A leucine on an exposed loop lay at the centre of this site on a bacterial GNAT-family acetyltransferase, flanked by strands bearing a tyrosine and several aspartates. A 72-residue helical minibinder was modelled against it. Every structure and outcome here came from structure prediction, and nothing was measured experimentally.

Target sequence: MEYIIKKHDNKFFIEDEVNNLIAEITFYFSDDKTIVIDHTYVSENLKGKGVATMLLDKTVEYARNKNYKIVPLCSFAVKKLNESDKYKDVLK

Starting binder: NNLSRSEKIREIARLRRIEGIIEPIIATLFEIHASIEEDGSPEEVAVRDSIRFLHSILAKVRRRRKELEAEL

Modelled complex:
């Protein structure tokens, strides 16, 4: 099953076939070069399939391309960004 | 802007003091947020919104300080 990640404003999200929101990650700017990841949501039927990690990795890619730093606030982002060294280039 | 150099230096110091007050409050709120287990609970939302609000204040204070520093 292929998930299509969309972006609008300060979020990355996935919708089902009838445009219901089924997963999202949101952020806001704490300054012109720093984003705070403040919320993640994954619908119950998508849990355990790595969907939140896909959204996080998209957000990290966005931050890398823009030369932003990331401050994780939501519990998923705190855990995921701190569990390996692969995100150290974007962590503030 | 019509501030003298000495007035700019004093204002920069005042703005840095405000930053130094707000920054630890935000750090404490991050610690409080980390202790809340339920995402989306009223207390989680309130703390998350408070952090965002204080970040917006801090951004305005920093922007003004940087403008003054650039004029020196």
């Amino acid at each position: 099953m292929e998930y299509i990640i969309k972006k609008h404003d300060n979020k990355f999200f996935i919708e089902d076939e009838v445009n219901n929101l089924i997963a999202e990650i949101t952020f806001y700017f704490s300054d012109d070069k720093t984003i705070v990841i403040d919320h993640t949501y994954v619908s119950e039927n998508l849990k355990g399939k790595g969907v939140a990690t896909m959204l996080l990795d998209k957000t990290v890619e966005y931050a890398r391309n823009k030369n932003y730093k990331i401050v994780p606030l939501c519990s998923f982002a705190v855990k995921k960004l701190n569990e390996s060294d692969k995100y150290k280039d974007v962590l503030k | 802007n019509n501030l003298s150099r000495s007035e700019k230096i004093r204002e920069i110091a005042r703005l840095r003091r405000i930053e130094g007050i707000i920054e630890p409050i935000i750090a404490t709120l991050f610690e409080i947020h980390a202790s809340i287990e339920e995402d989306g609970s009223p207390e989680e939302v309130a703390v998350r919104d408070s952090i965002r609000f204080l970040h917006s204040i801090l951004a305005k204070v920093r922007r003004r300080r940087k403008e003054l520093e650039a004029e020196l």

Initially, the binder's F30 and H33 (helix 1) and R48 and I51 (helix 2) gathered around that leucine, target L73. Each variant made one substitution in the current lead, beginning with the starting binder.

## Variant 1: A59Y

A59, on helix 2, only grazed target S30. With tyrosine there, predicted binding was stronger, and A59Y was kept. The ring lay against target S30 and D31, while salt bridges appeared from binder R52 to target D38 and from binder K66 to target D31. The larger side chain probably filled a gap and steadied the helix.

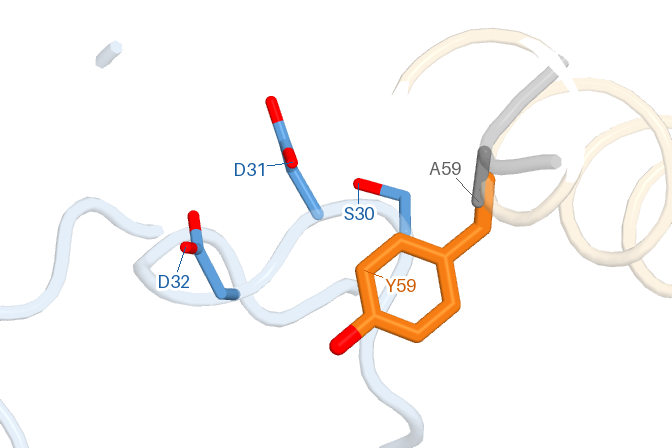
A59Y beside target S30, D31 and D32, with the old side chain gray, the new one orange and target residues blue. The close-ups each come from a single predicted structure, whose polar contacts are dashed; the text follows the consensus of the predictions, so the two can differ.

## Variant 2: R62L

R62, further along helix 2, brushed target S30 and D31. The leucine variant was predicted to bind worse. L62 only skimmed D31, and binder K66 lost its bridge to that aspartate. Positive charge likely suited this acidic patch better than hydrocarbon.

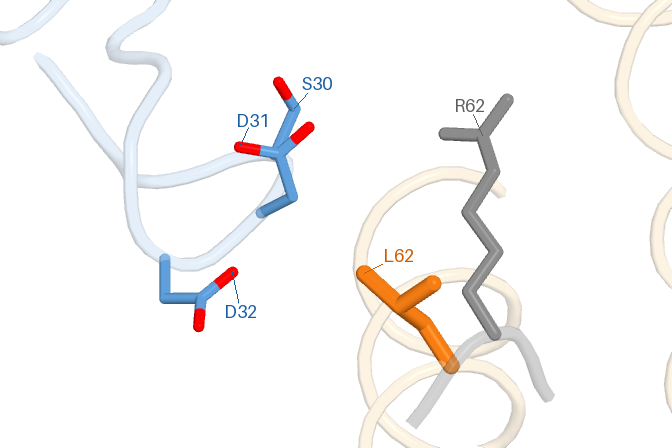
R62L with target S30, D31 and D32.

## Variant 3: R52V

R52, on helix 2, rested on target Y28 and paired with target D38. Valine made predicted binding much weaker. It still touched Y28 but could form no salt bridge, and binder R48 also left D38, suggesting that packing alone was insufficient here.

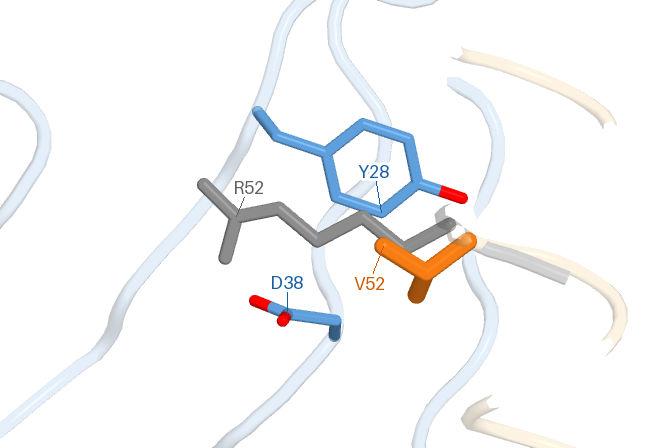
R52V with target Y28 and D38.

## Variant 4: R52E

Glutamate reversed the charge of the same arginine, the partner of target Y28 and D38. The modelled interface deteriorated sharply. No reliable pose emerged, plausibly because an acid now faced D38.

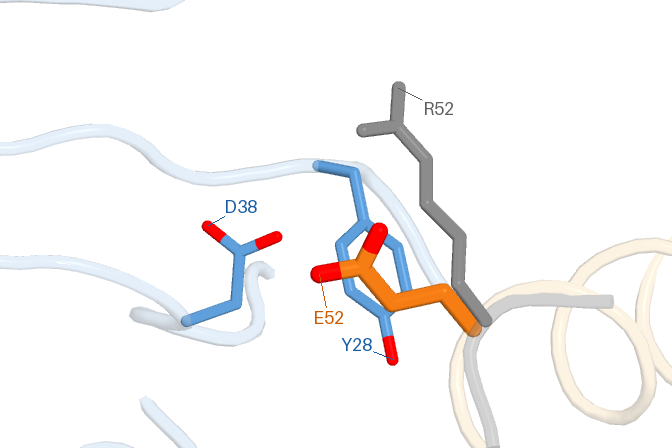
R52E laid onto the lead's pose, with target Y28 and D38.

## Variant 5: H55M

H55, on helix 2, hydrogen-bonded to target Y28 and packed against Y28 and S30. With methionine, the binder was predicted to bind far more weakly. The packing survived, but the hydrogen bond vanished, as did the salt bridges of binder R52 and K66. That polar contact may have helped align the helix.

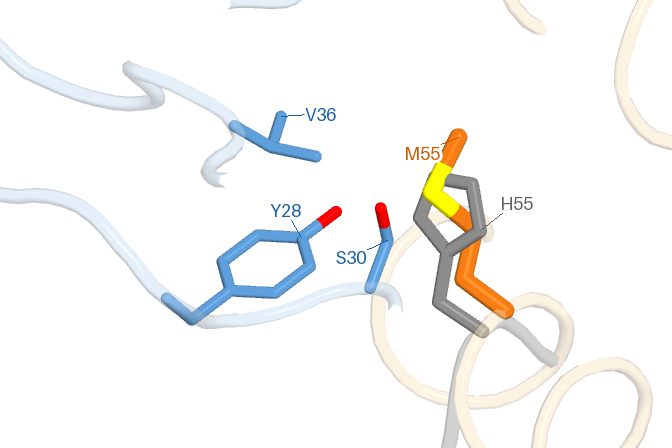
H55M with target Y28, S30 and V36.

## Variant 6: K66R

K66, late in helix 2, formed a salt bridge with target D31. Arginine improved the modelled interface, and K66R joined the current lead. R66 paired with both D31 and D32 of the target, probably because its broad guanidinium group could span neighbouring carboxylates.

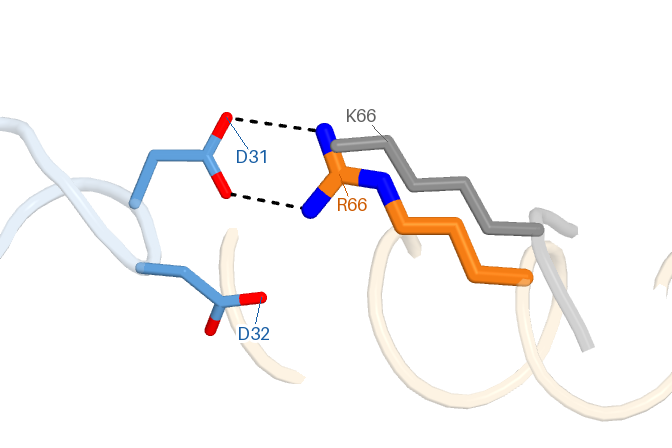
K66R with target D31 and D32.

## Variant 7: V61A

V61, on helix 2, had no lasting contact with the target. The alanine variant was predicted to bind more tightly and became the current lead. A61 made no steady contact either, but binder Y59 now reached target D32. The effect was presumably indirect, perhaps through alanine's greater preference for helices.

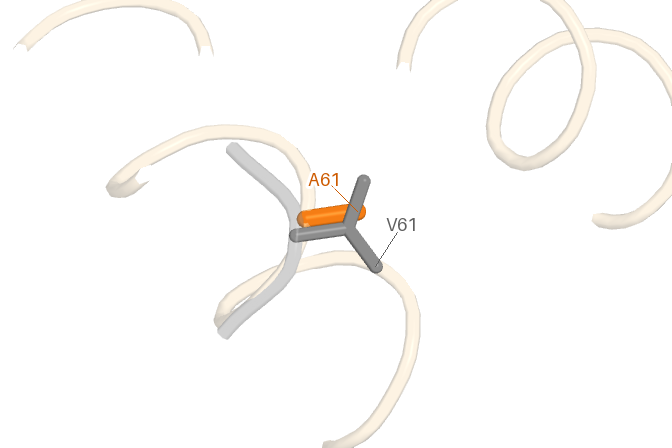
V61A, with no target residue near enough to draw.

## Variant 8: H33Q

H33, on helix 1, leaned on target L73. Predicted binding was weaker with glutamine. Q33 still touched L73, and binder R62 gained contacts with target D31 and the S30 backbone, but binder R48 lost target D38. A flat ring may have fitted the leucine better, though these mixed changes left the cause unclear.

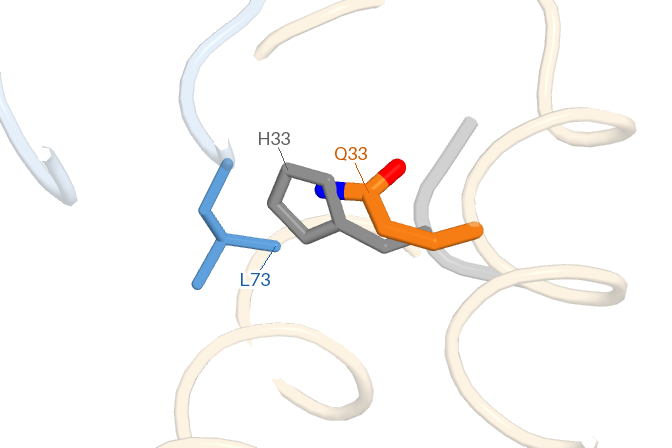
H33Q with target L73.

## Variant 9: R48I

In the current lead, R48 lay against target D38. With isoleucine, the design was predicted to bind worse. I48 touched target L73 instead, and binder H33 gained a hydrogen bond to the L73 backbone. Apparently neither made up for removing a positive side chain from beside D38.

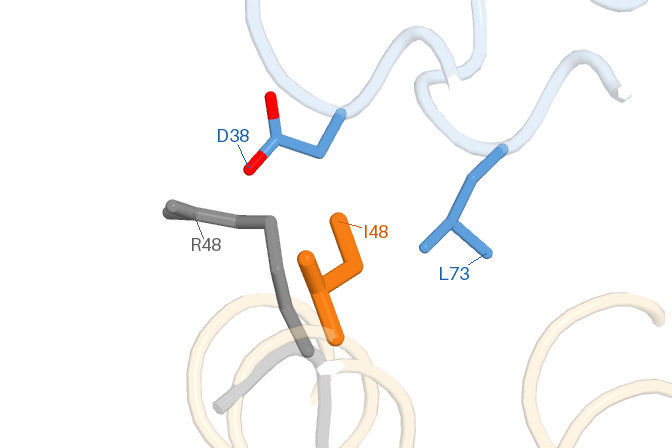
R48I with target D38 and L73.

## Variant 10: F30Y

Binder F30 packed against target V71 and L73. Adding a hydroxyl weakened predicted binding greatly. Y30 retained L73 but lost V71, perhaps because the polar tip fitted poorly into this hydrophobic spot and displaced the ring.

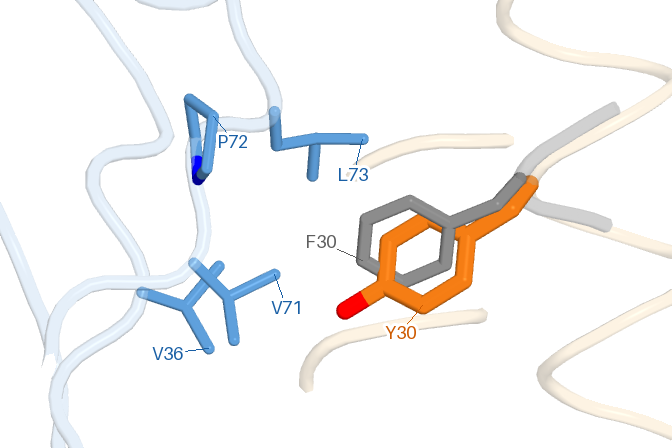
F30Y with target V36, V71, P72 and L73.

## Variant 11: R48Y

Tyrosine replaced R48, the neighbour of target D38. Predicted binding was much weaker, and the model found no dependable placement for the binder. As with isoleucine, the charge was gone, and the rigid ring may also have crowded the site.

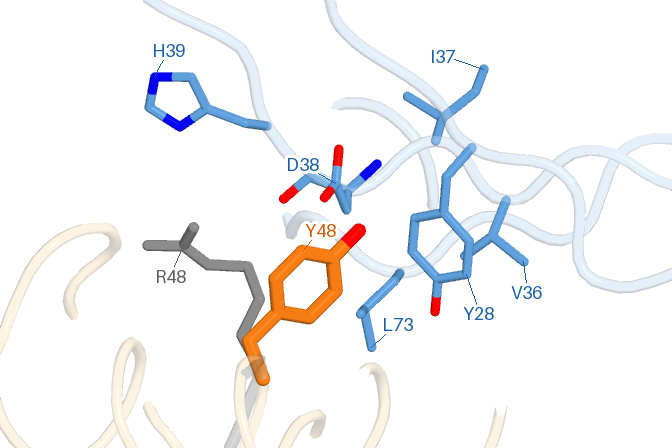
R48Y laid onto the lead's pose, with target Y28, V36, I37, D38, H39 and L73.

## Variant 12: Y59N

By now binder Y59 covered target F29, S30, D31 and D32 and hydrogen-bonded to D32. The asparagine variant was predicted to bind far worse. N59 scarcely reached S30 and D31, and the bridges from binder R52 to target D38 and binder R66 to target D31 disappeared. Asparagine was probably too small to support the helix.

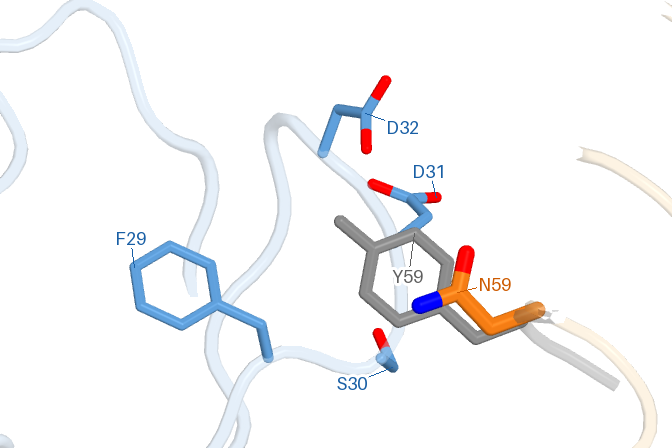
Y59N with target F29, S30, D31 and D32.

## Variant 13: D39L

D39, in the binder loop between helices 1 and 2, hydrogen-bonded to target S75. With leucine, the modelled interface deteriorated severely. L39 touched S75 but could not bond to it, and binder R48 slipped off target D38. The serine seemed to need a polar partner.

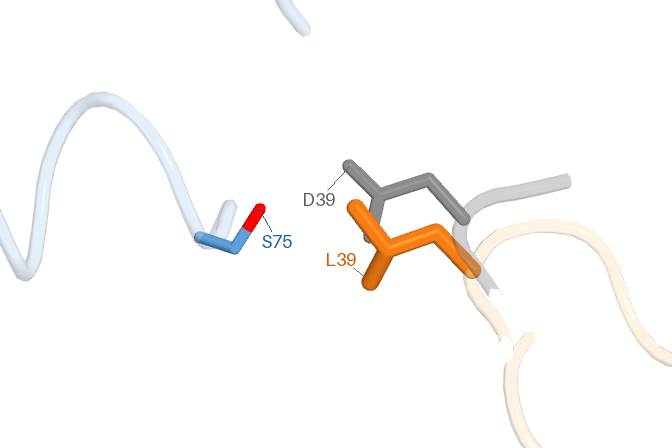
D39L with target S75.

## Variant 14: R52S

Serine shortened binder R52, which spanned target Y28 and D38. This variant was predicted to bind much more weakly and yielded no trustworthy pose. Together with valine and glutamate, it pointed to a need for both length and positive charge.

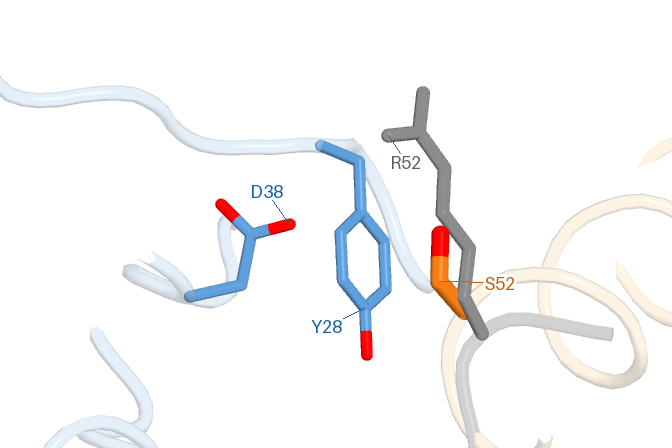
R52S with target Y28 and D38.

## Variant 15: D39Y

Tyrosine took the place of binder D39, the hydrogen-bond partner of target S75. Predicted binding was weaker. Y39 packed against target C74 and S75 without the hydrogen bond, and binder R48 again lost target D38. The wider contact may explain why it cost less than leucine.

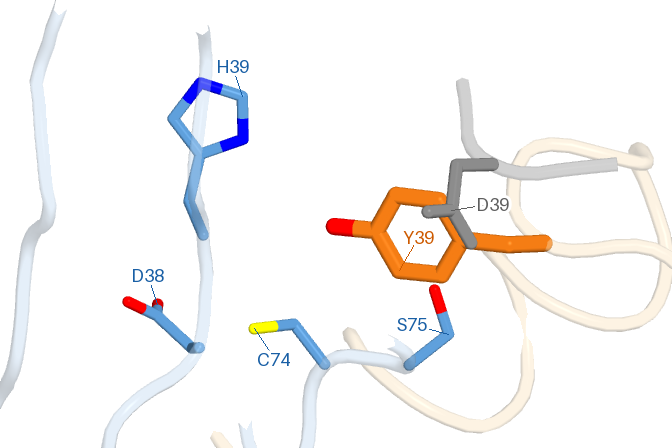
D39Y with target D38, H39, C74 and S75.

## Variant 16: Y59D

Aspartate replaced the binder tyrosine lying across target F29 to D32. The modelled interface deteriorated. D59 touched only D31, and binder R52, R62 and R66 each lost a salt bridge. Lost bulk and charge repulsion were plausible causes, although the contacts did not explain why asparagine had fared worse still.

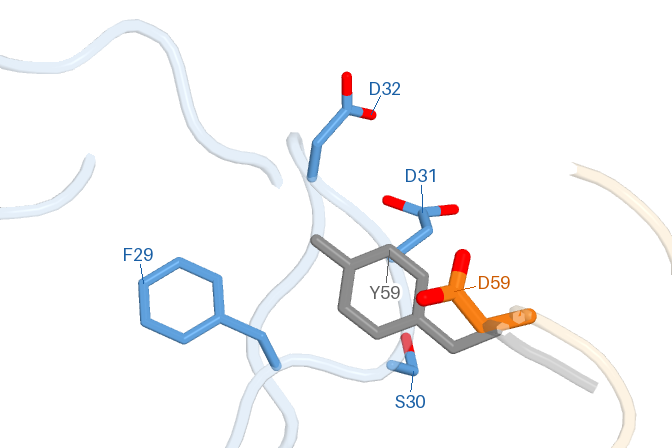
Y59D with target F29, S30, D31 and D32.

## Variant 17: Y59K

Lysine put a positive charge where Y59 had covered target F29 to D32. The binder was predicted to bind far worse. K59 touched F29 and S30 but neither aspartate, suggesting that a flexible charged chain could not stand in for the ring and its hydroxyl.

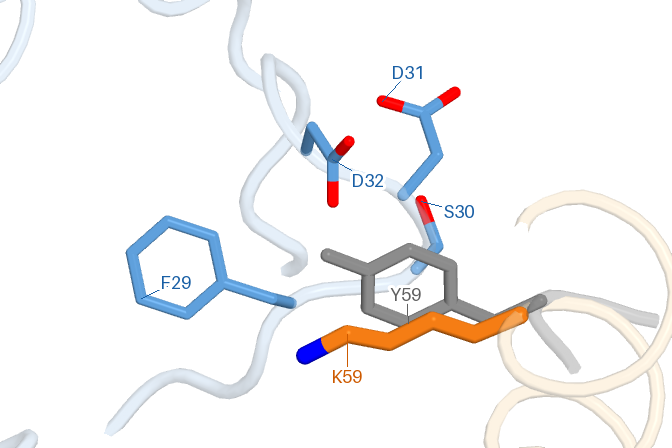
Y59K with target F29, S30, D31 and D32.

## Variant 18: H55L

Leucine replaced binder H55, which touched target S30 and hydrogen-bonded to target Y28. Predicted binding became much weaker, and no convincing pose was found. Like methionine, leucine lacked the ring nitrogens that probably secured Y28.

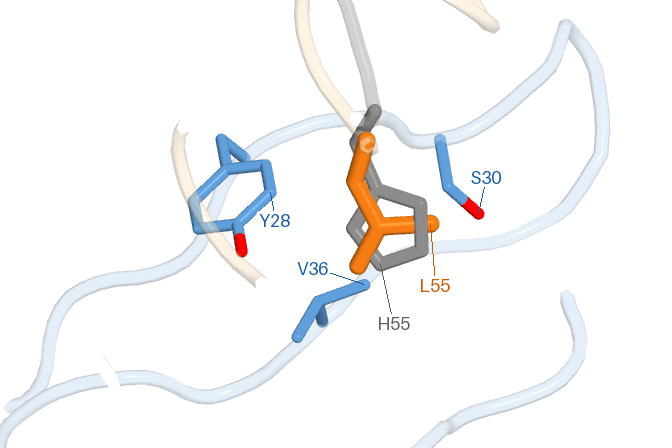
H55L with target Y28, S30 and V36.

## What the target wanted

The best design carried A59Y, V61A and K66R. It was predicted to bind far better than the starting binder, with a confidently modelled interface.

Final binder: NNLSRSEKIREIARLRRIEGIIEPIIATLFEIHASIEEDGSPEEVAVRDSIRFLHSILYKARRRRRELEAEL

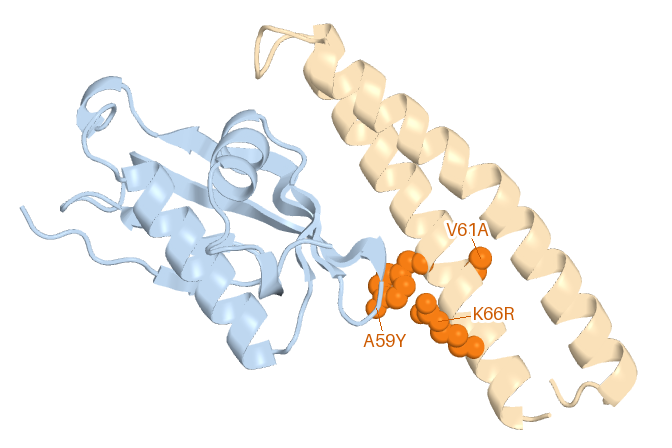
The final complex, with the target pale blue, the binder pale orange and the substituted side chains as orange spheres.

Around target V71 and L73, the predictions favored phenylalanine at binder position 30 and histidine at 33, alongside the untested I51. Along the target's strands, they favored histidine at 55 to hydrogen-bond with Y28, and tyrosine at 59 to cover F29 through D32. Arginines suited the target's acids, with binder positions 48 and 52 facing D38, 62 facing D31, and 66 bridging D31 and D32. Aspartate at binder position 39 suited target S75, and alanine was preferred to valine at 61, away from the contact surface.

The predictions argued against a hydroxyl on binder F30, small or charged replacements for Y59, and a short or acidic residue at 52. They also disfavored trading the binder's hydrogen bonds and salt bridges for hydrophobic packing, even where the new side chain still touched the target.